# Fitting a minibinder to a Glycomyces immunity protein

How do you cover a greasy surface that has charges scattered around it? On the Immunity protein 63 domain-containing protein from Glycomyces, helices bearing alanines and phenylalanines lie beside arginines and acidic side chains. A binder has to bury the nonpolar groups without stranding the charged ones.

Target sequence: MDDYFGPVVDAPPPGREVLAAWICTDIGRKFRVLLDALAMTDDVRAGGEPFEQWDSEGWDVTFRPDGVTIRAAHGNRQGATYSVEDVRTALEDFWQFMVETPERANAPRNYRPDLPEWQEGLLQWEDTWQIRHPYRGRLGIPTQGPA

Starting minibinder, 83 residues: FDEKQKLLALFLDYVESEEEDPNVEYYEAELYYEEDGELKSQTVPAILTINAQIIVNIDGINYKFIMDIDPKTGKLKYSLKQL

Backbone model:
Amino acid sequence: MDDYFGPVVDAPPPGREVLAAWICTDIGRKFRVLLDALAMTDDVRAGGEPFEQWDSEGWDVTFRPDGVTIRAAHGNRQGATYSVEDVRTALEDFWQFMVETPERANAPRNYRPDLPEWQEGLLQWEDTWQIRHPYRGRLGIPTQGPA
Amino acid sequence: FDEKQKLLALFLDYVESEEEDPNVEYYEAELYYEEDGELKSQTVPAILTINAQIIVNIDGINYKFIMDIDPKTGKLKYSLKQL
Repeated sequence: MDDYFGPVVDAPPPGREVLAAWICTDIGRKFRVLLDALAMTDDVRAGGEPFEQWDSEGWDVTFRPDGVTIRAAHGNRQGATYSVEDVRTALEDFWQFMVETPERANAPRNYRPDLPEWQEGLLQWEDTWQIRHPYRGRLGIPTQGPA
Repeated sequence: FDEKQKLLALFLDYVESEEEDPNVEYYEAELYYEEDGELKSQTVPAILTINAQIIVNIDGINYKFIMDIDPKTGKLKYSLKQL
């Protein structure tokens, strides 16, 4: 193991560090997982409960109308609570980055490899949960399709 | 990595390690950035610290990844701060 990193300097209490860490590690390039987070955020923004609990080995995330609590599932990393609006903003902006970022050409896909990754993720999400995604008609996502 | 390069996206892929430091998780970071209007990318070593900091190493220099609100636009802005 190359150790490019010396001692980590202690930092002030995190601003968006926990939010960024969750998004960049737990969601990453996985459009279906980002669509989970967007849908759960939308559910609680409307004052309801999320359609499901966040299912991750690495992170415990609790979506509530009064805030989203994010913490590492294991170890001693810091957790934080963010407003629903802050999480929504981050996830929607991350969607834009992901859609504008070139797809990995060598990633194997078998569900709908004929479609762009975001469309495959959308269809896979809706097939899994048997629910129309609430972001259809938003963020440039069509209201119908693809076939 | 400097002000002429605008960070657009960062993705982390977990890397198995012998866990020399249990307070740190090791990752491979894929950075996407714009330079002179052109989209570019590179893959560099990264860690996630106990304080939830994402630190990337680019050409031997460590940077902290920062997600913040651009006060001019109200939208998220990503940047790297040299350590």

All structures and effects here came from computation, not experiment. At each step, a script made two swaps in the binder, starting from the best design so far.

## Step 1: I54F + I69W

With I54F + I69W, predicted binding weakened sharply. In the binder's fourth strand, I54 had rested on the target's A21 and C24; phenylalanine kept A21 but traded C24 for T25. W69 added target T89 to its R16 contact. Three other binder contacts disappeared, suggesting that the extra bulk disturbed the fit.

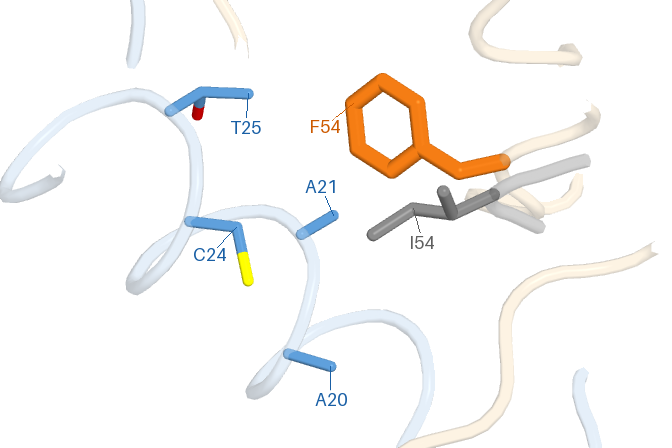
I54F near target A20, A21, C24 and T25, with the old side chain gray, the new one orange and target residues blue. Each close-up shows one of several predicted models, with close polar atoms joined by dashes; the discussion ignores those that don't recur across predictions.

## Step 2: L8K + I69L

The predicted effect of L8K + I69L was an improvement, and both swaps were carried forward. The contacts offered little explanation. K8, in the first strand, only grazed target F97, as leucine had, while L69 sat more loosely against target R16 than isoleucine.

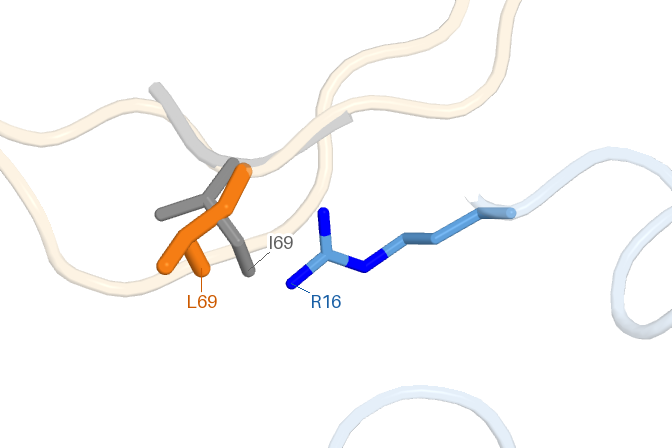
I69L beside target R16.

## Step 3: E19K + A46H

For E19K + A46H, expected binding was much weaker than for the best design so far. The binder's loop residue E19 had only brushed target D2, and its strand residue A46 target F5. The variant could not be placed reliably, so the cause stayed unclear.

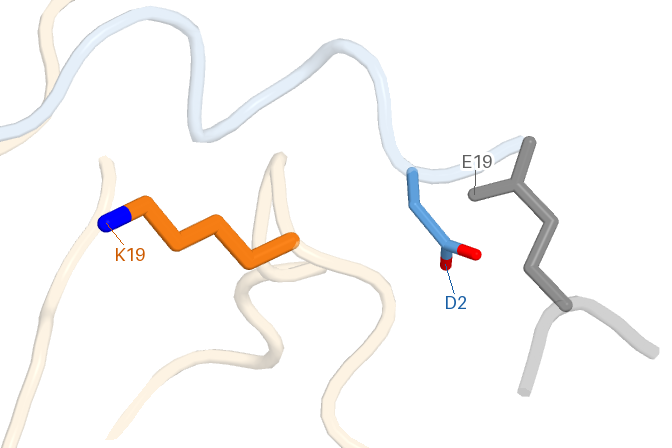
E19K near target D2, with the variant overlaid on the earlier design's pose.

## Step 4: L12H + I50Q

Introducing L12H + I50Q greatly decreased predicted affinity. Binder L12 had packed against target C24 and T25, and loop residue I50 against target N76. Each also made a backbone-to-backbone hydrogen bond, to C24 and Q78 respectively. The binder shifted and lost both bonds, with H12 now meeting target R29 and R104, and Q50 target D10 and G75. These new contacts apparently could not compensate.

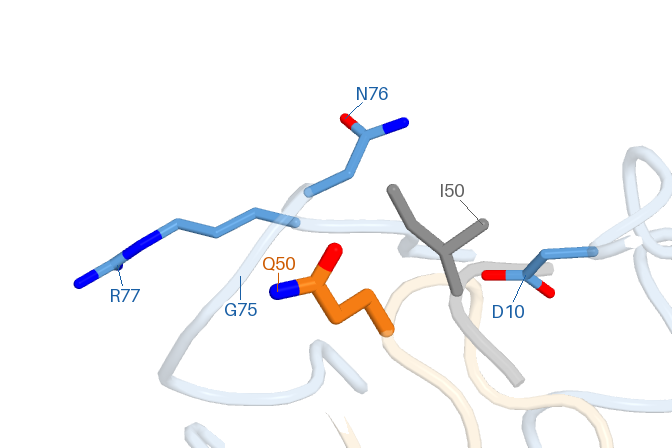
I50Q with target D10, G75, N76 and R77.

## Step 5: P45L + I54M

With P45L + I54M, modelled binding fell steeply. L45 kept proline's contacts with target Y4 and F5 and added M1, while M54 still covered target A20, A21 and C24. Binder L10 and L48 lost packing, however, so the longer side chains may have unsettled their neighbors.

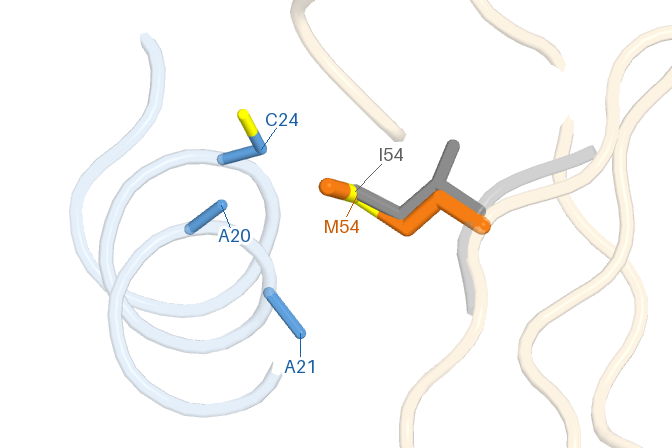
I54M against target A20, A21 and C24.

## Step 6: E25L + I47T

The effect of E25L + I47T was a reduction in predicted binding. Leucine could not keep binder E25's salt bridge to target R77, and the smaller, polar T47 let go of target F5. Binder L48's packing and I50's backbone bond went too, suggesting that this whole edge had loosened.

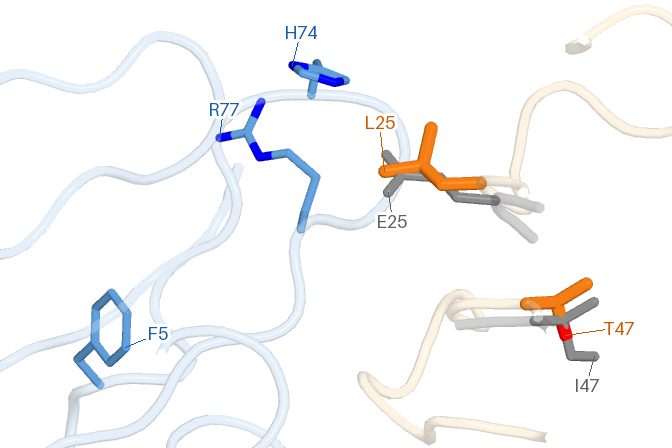
E25L and I47T with target F5, H74 and R77.

## Step 7: I55Q + N57Y

For I55Q + N57Y, expected binding was on par with the best design so far, which stayed in place. Binder I55 had touched target F5, and N57 both Y4 and F5. Neither replacement made a lasting contact, hinting that this fourth-strand packing contributed little.

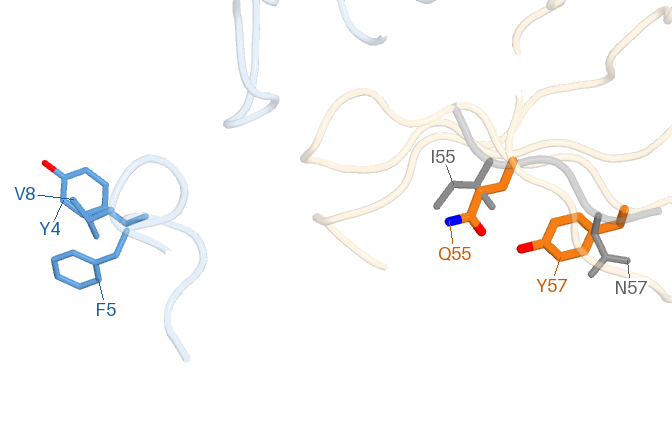
I55Q and N57Y near target Y4, F5 and V8.

## Step 8: E30I + L48T

Introducing E30I + L48T decreased predicted affinity. I30 gave up salt bridges to target R29 and R104. In the third strand, T48 replaced leucine's packing on target A21 and R77 with hydrogen bonds to R77, and binder E25 lost its salt bridge there. Hydrogen bonds must compete with water, which may have made this a poor trade.

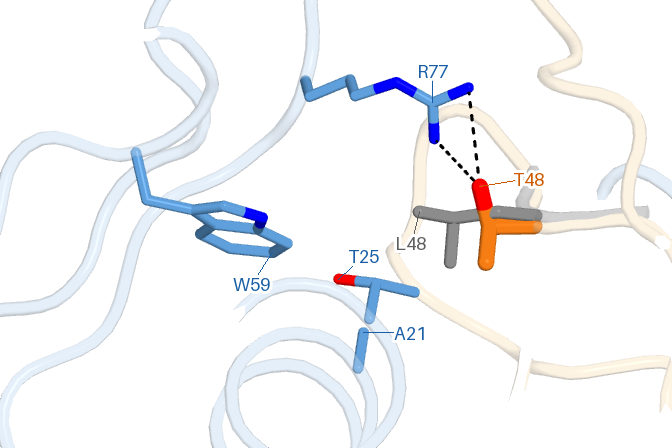
L48T with target A21, T25, W59 and R77.

## Step 9: A9N + K64H

With A9N + K64H, predicted binding improved, and this became the best design so far. Binder A9 had lacked a steady contact, whereas the longer asparagine reached target F94 and F97. H64 stayed against target E17 without lysine's salt bridge. Elsewhere, binder K8 and D13 paired with target E100 and R29, though two other salt bridges broke. A better-seated first strand could explain the gain, but neither swap was tested alone.

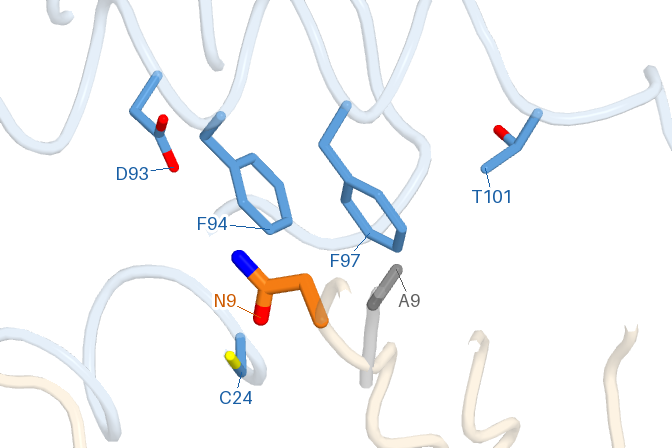
A9N with target C24, D93, F94, F97 and T101.

## Step 10: L12K + N51L

The predicted effect of L12K + N51L was a large reduction. No dependable binding pose emerged. Lysine put a charge where binder L12 had covered target C24 and T25, a plausible penalty, while N51 had only skimmed target loop residues such as D10 and Q78.

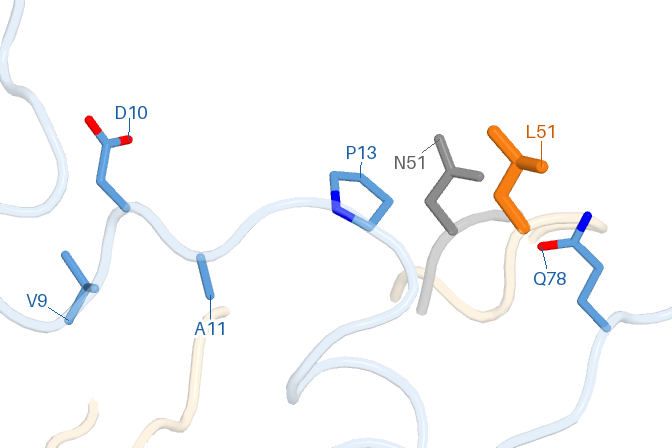
N51L near target V9, D10, A11, P13 and Q78.

## Step 11: E25K + F65Y

For E25K + F65Y, expected binding matched the best design so far, and neither swap was kept. K25 turned the salt bridge with target R77 into a meeting of like charges, while Y65, in the fifth strand, settled more firmly on target C24. Either the effects offset each other or both were small.

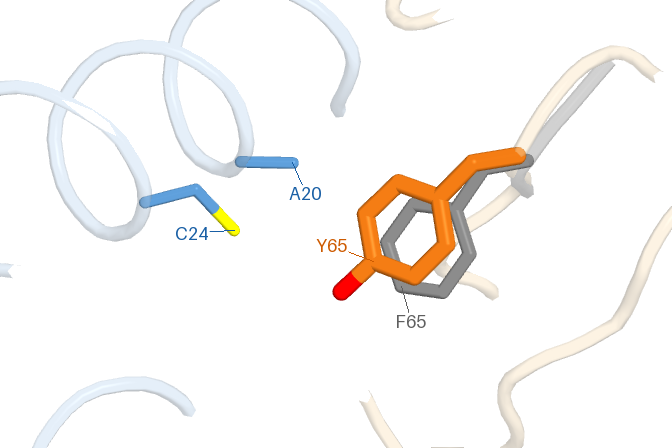
F65Y beside target A20 and C24.

## Step 12: F11L + L39M

Introducing F11L + L39M left predicted affinity about unchanged, so the pair was set aside. L11 retained target R29, F94 and F97 but lost phenylalanine's reach to G28, M98 and T101. M39 remained at the fringe. Even binder L12's backbone bond disappeared without evident cost, so the surviving hydrophobic contacts may have sufficed.

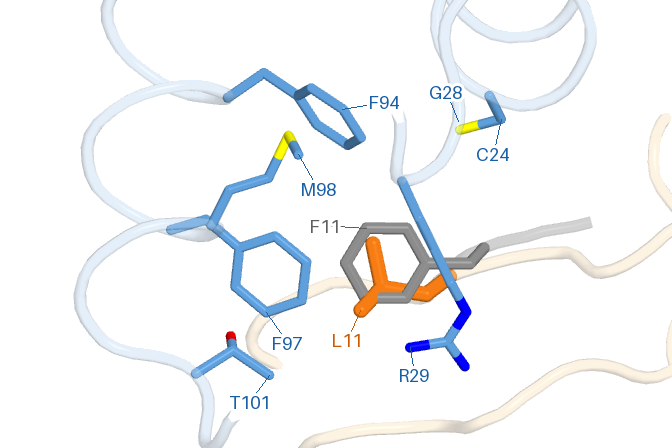
F11L with target C24, G28, R29, F94, F97, M98 and T101.

## Step 13: L12D + F65Y

With L12D + F65Y, predicted binding dropped sharply. The variant had no trustworthy pose. F65Y had been tolerated alongside E25K, so suspicion fell on D12: burying a carboxylate against target C24 and T25 would mean stripping away its water.

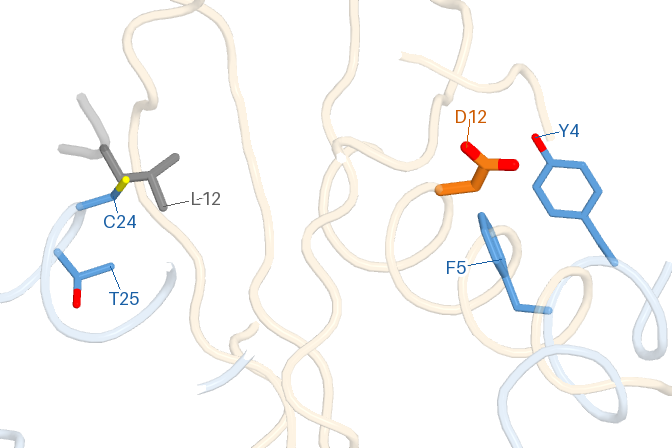
L12D near target Y4, F5, C24 and T25, with the variant overlaid on the earlier design's pose.

## Step 14: E25W + N51W

The predicted effect of E25W + N51W was neutral, and the best design so far stood. W25 lay against target R77 instead of pairing with its charge, and W51 reached target P12 and Q78. Both sites evidently had room for a large ring, though binder I50 and A52 each lost a contact.

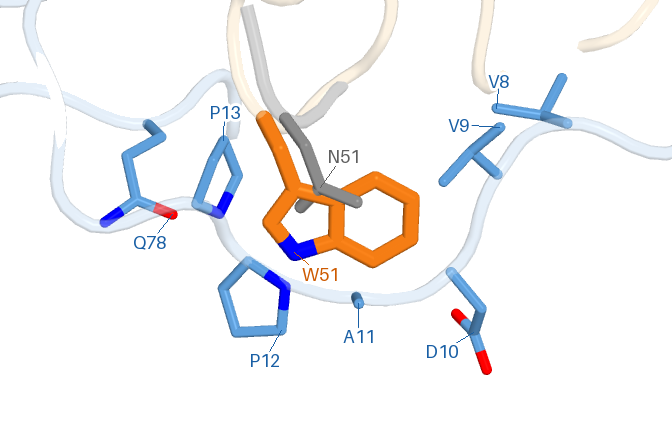
N51W with target V8, V9, D10, A11, P12, P13 and Q78.

## Step 15: F11Y + N51A

For F11Y + N51A, expected binding was level with the best design so far, so neither was adopted. Y11 preserved phenylalanine's packing and added a hydrogen bond to target T101, perhaps just repaying the cost of taking its hydroxyl out of water. A51, like asparagine, hardly engaged the target.

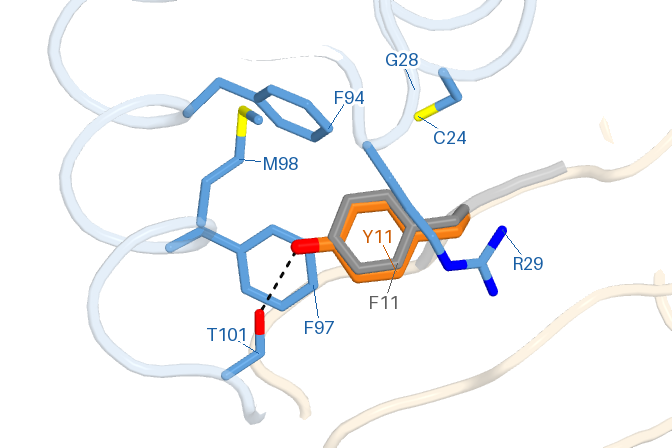
F11Y with target C24, G28, R29, F94, F97, M98 and T101.

## Step 16: E25Y + E30I

Introducing E25Y + E30I left predicted affinity essentially where it was, and the pair was dropped. Both second-strand salt bridges, to target R77 and R29, vanished, leaving only glancing contacts. Those ion pairs thus seemed dispensable, which made E30I alone an unlikely explanation for step 8.

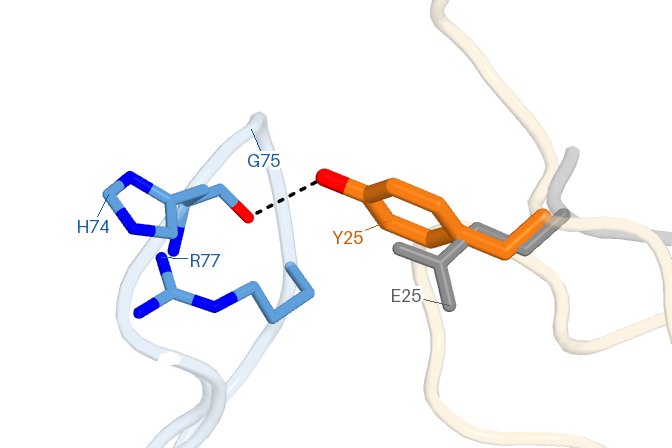
E25Y near target H74, G75 and R77.

## Step 17: E25F + Y27S

With E25F + Y27S, predicted binding held steady, and these swaps were also left behind. F25 found no stable partner in place of target R77, and the short S27 lost tyrosine's contact with target T25. Again, the second strand appeared forgiving.

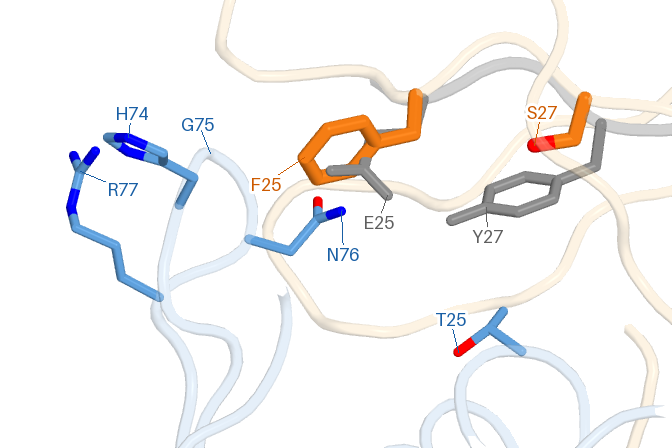
E25F and Y27S with target T25, H74, G75, N76 and R77.

## The final design and what this target wants

The best design overall came from step 9 and carried L8K + A9N + K64H + I69L. It was predicted to bind far better than the start, with a confidently modelled interface.

Final sequence: FDEKQKLKNLFLDYVESEEEDPNVEYYEAELYYEEDGELKSQTVPAILTINAQIIVNIDGINYHFIMDLDPKTGKLKYSLKQL

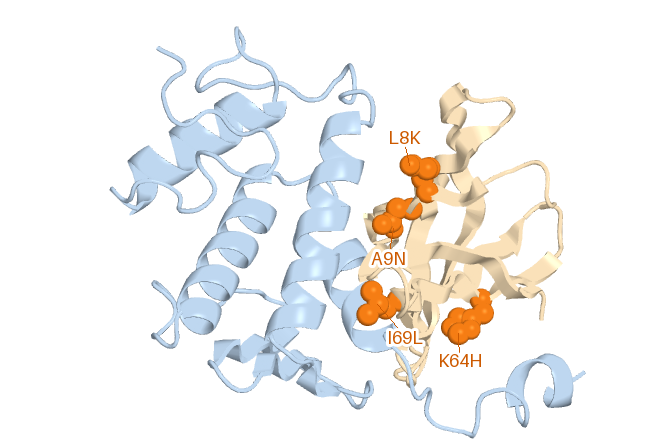
The final complex, with the target pale blue, the binder pale orange and side chains that differ from the start shown as orange spheres.

The predictions favor a binder whose first strand lies snugly on the target's helices. That means leucine at binder position 12 over target C24 and T25, and phenylalanine, tyrosine or leucine at 11 against target F94 and F97. Binder K8 and N9 reached the same aromatic patch, with K8 also pairing with target E100, although they arrived together with L69 and H64, respectively.

Along the rest of the interface, the predictions favor keeping the binder's aliphatic residues: L48 and I54 over target A21, and I50 against the target loop around N76. Binder positions 25 and 51 accepted varied side chains, and the salt bridges from E25 and E30 looked optional.

The swaps to avoid are polar or charged residues at binder position 12, polar ones at 47, 48 or 50, and longer or bulkier ones at 54. Each came with weaker predicted binding, though always beside a second swap. The warning is strongest at position 12, where three different replacements all accompanied large losses.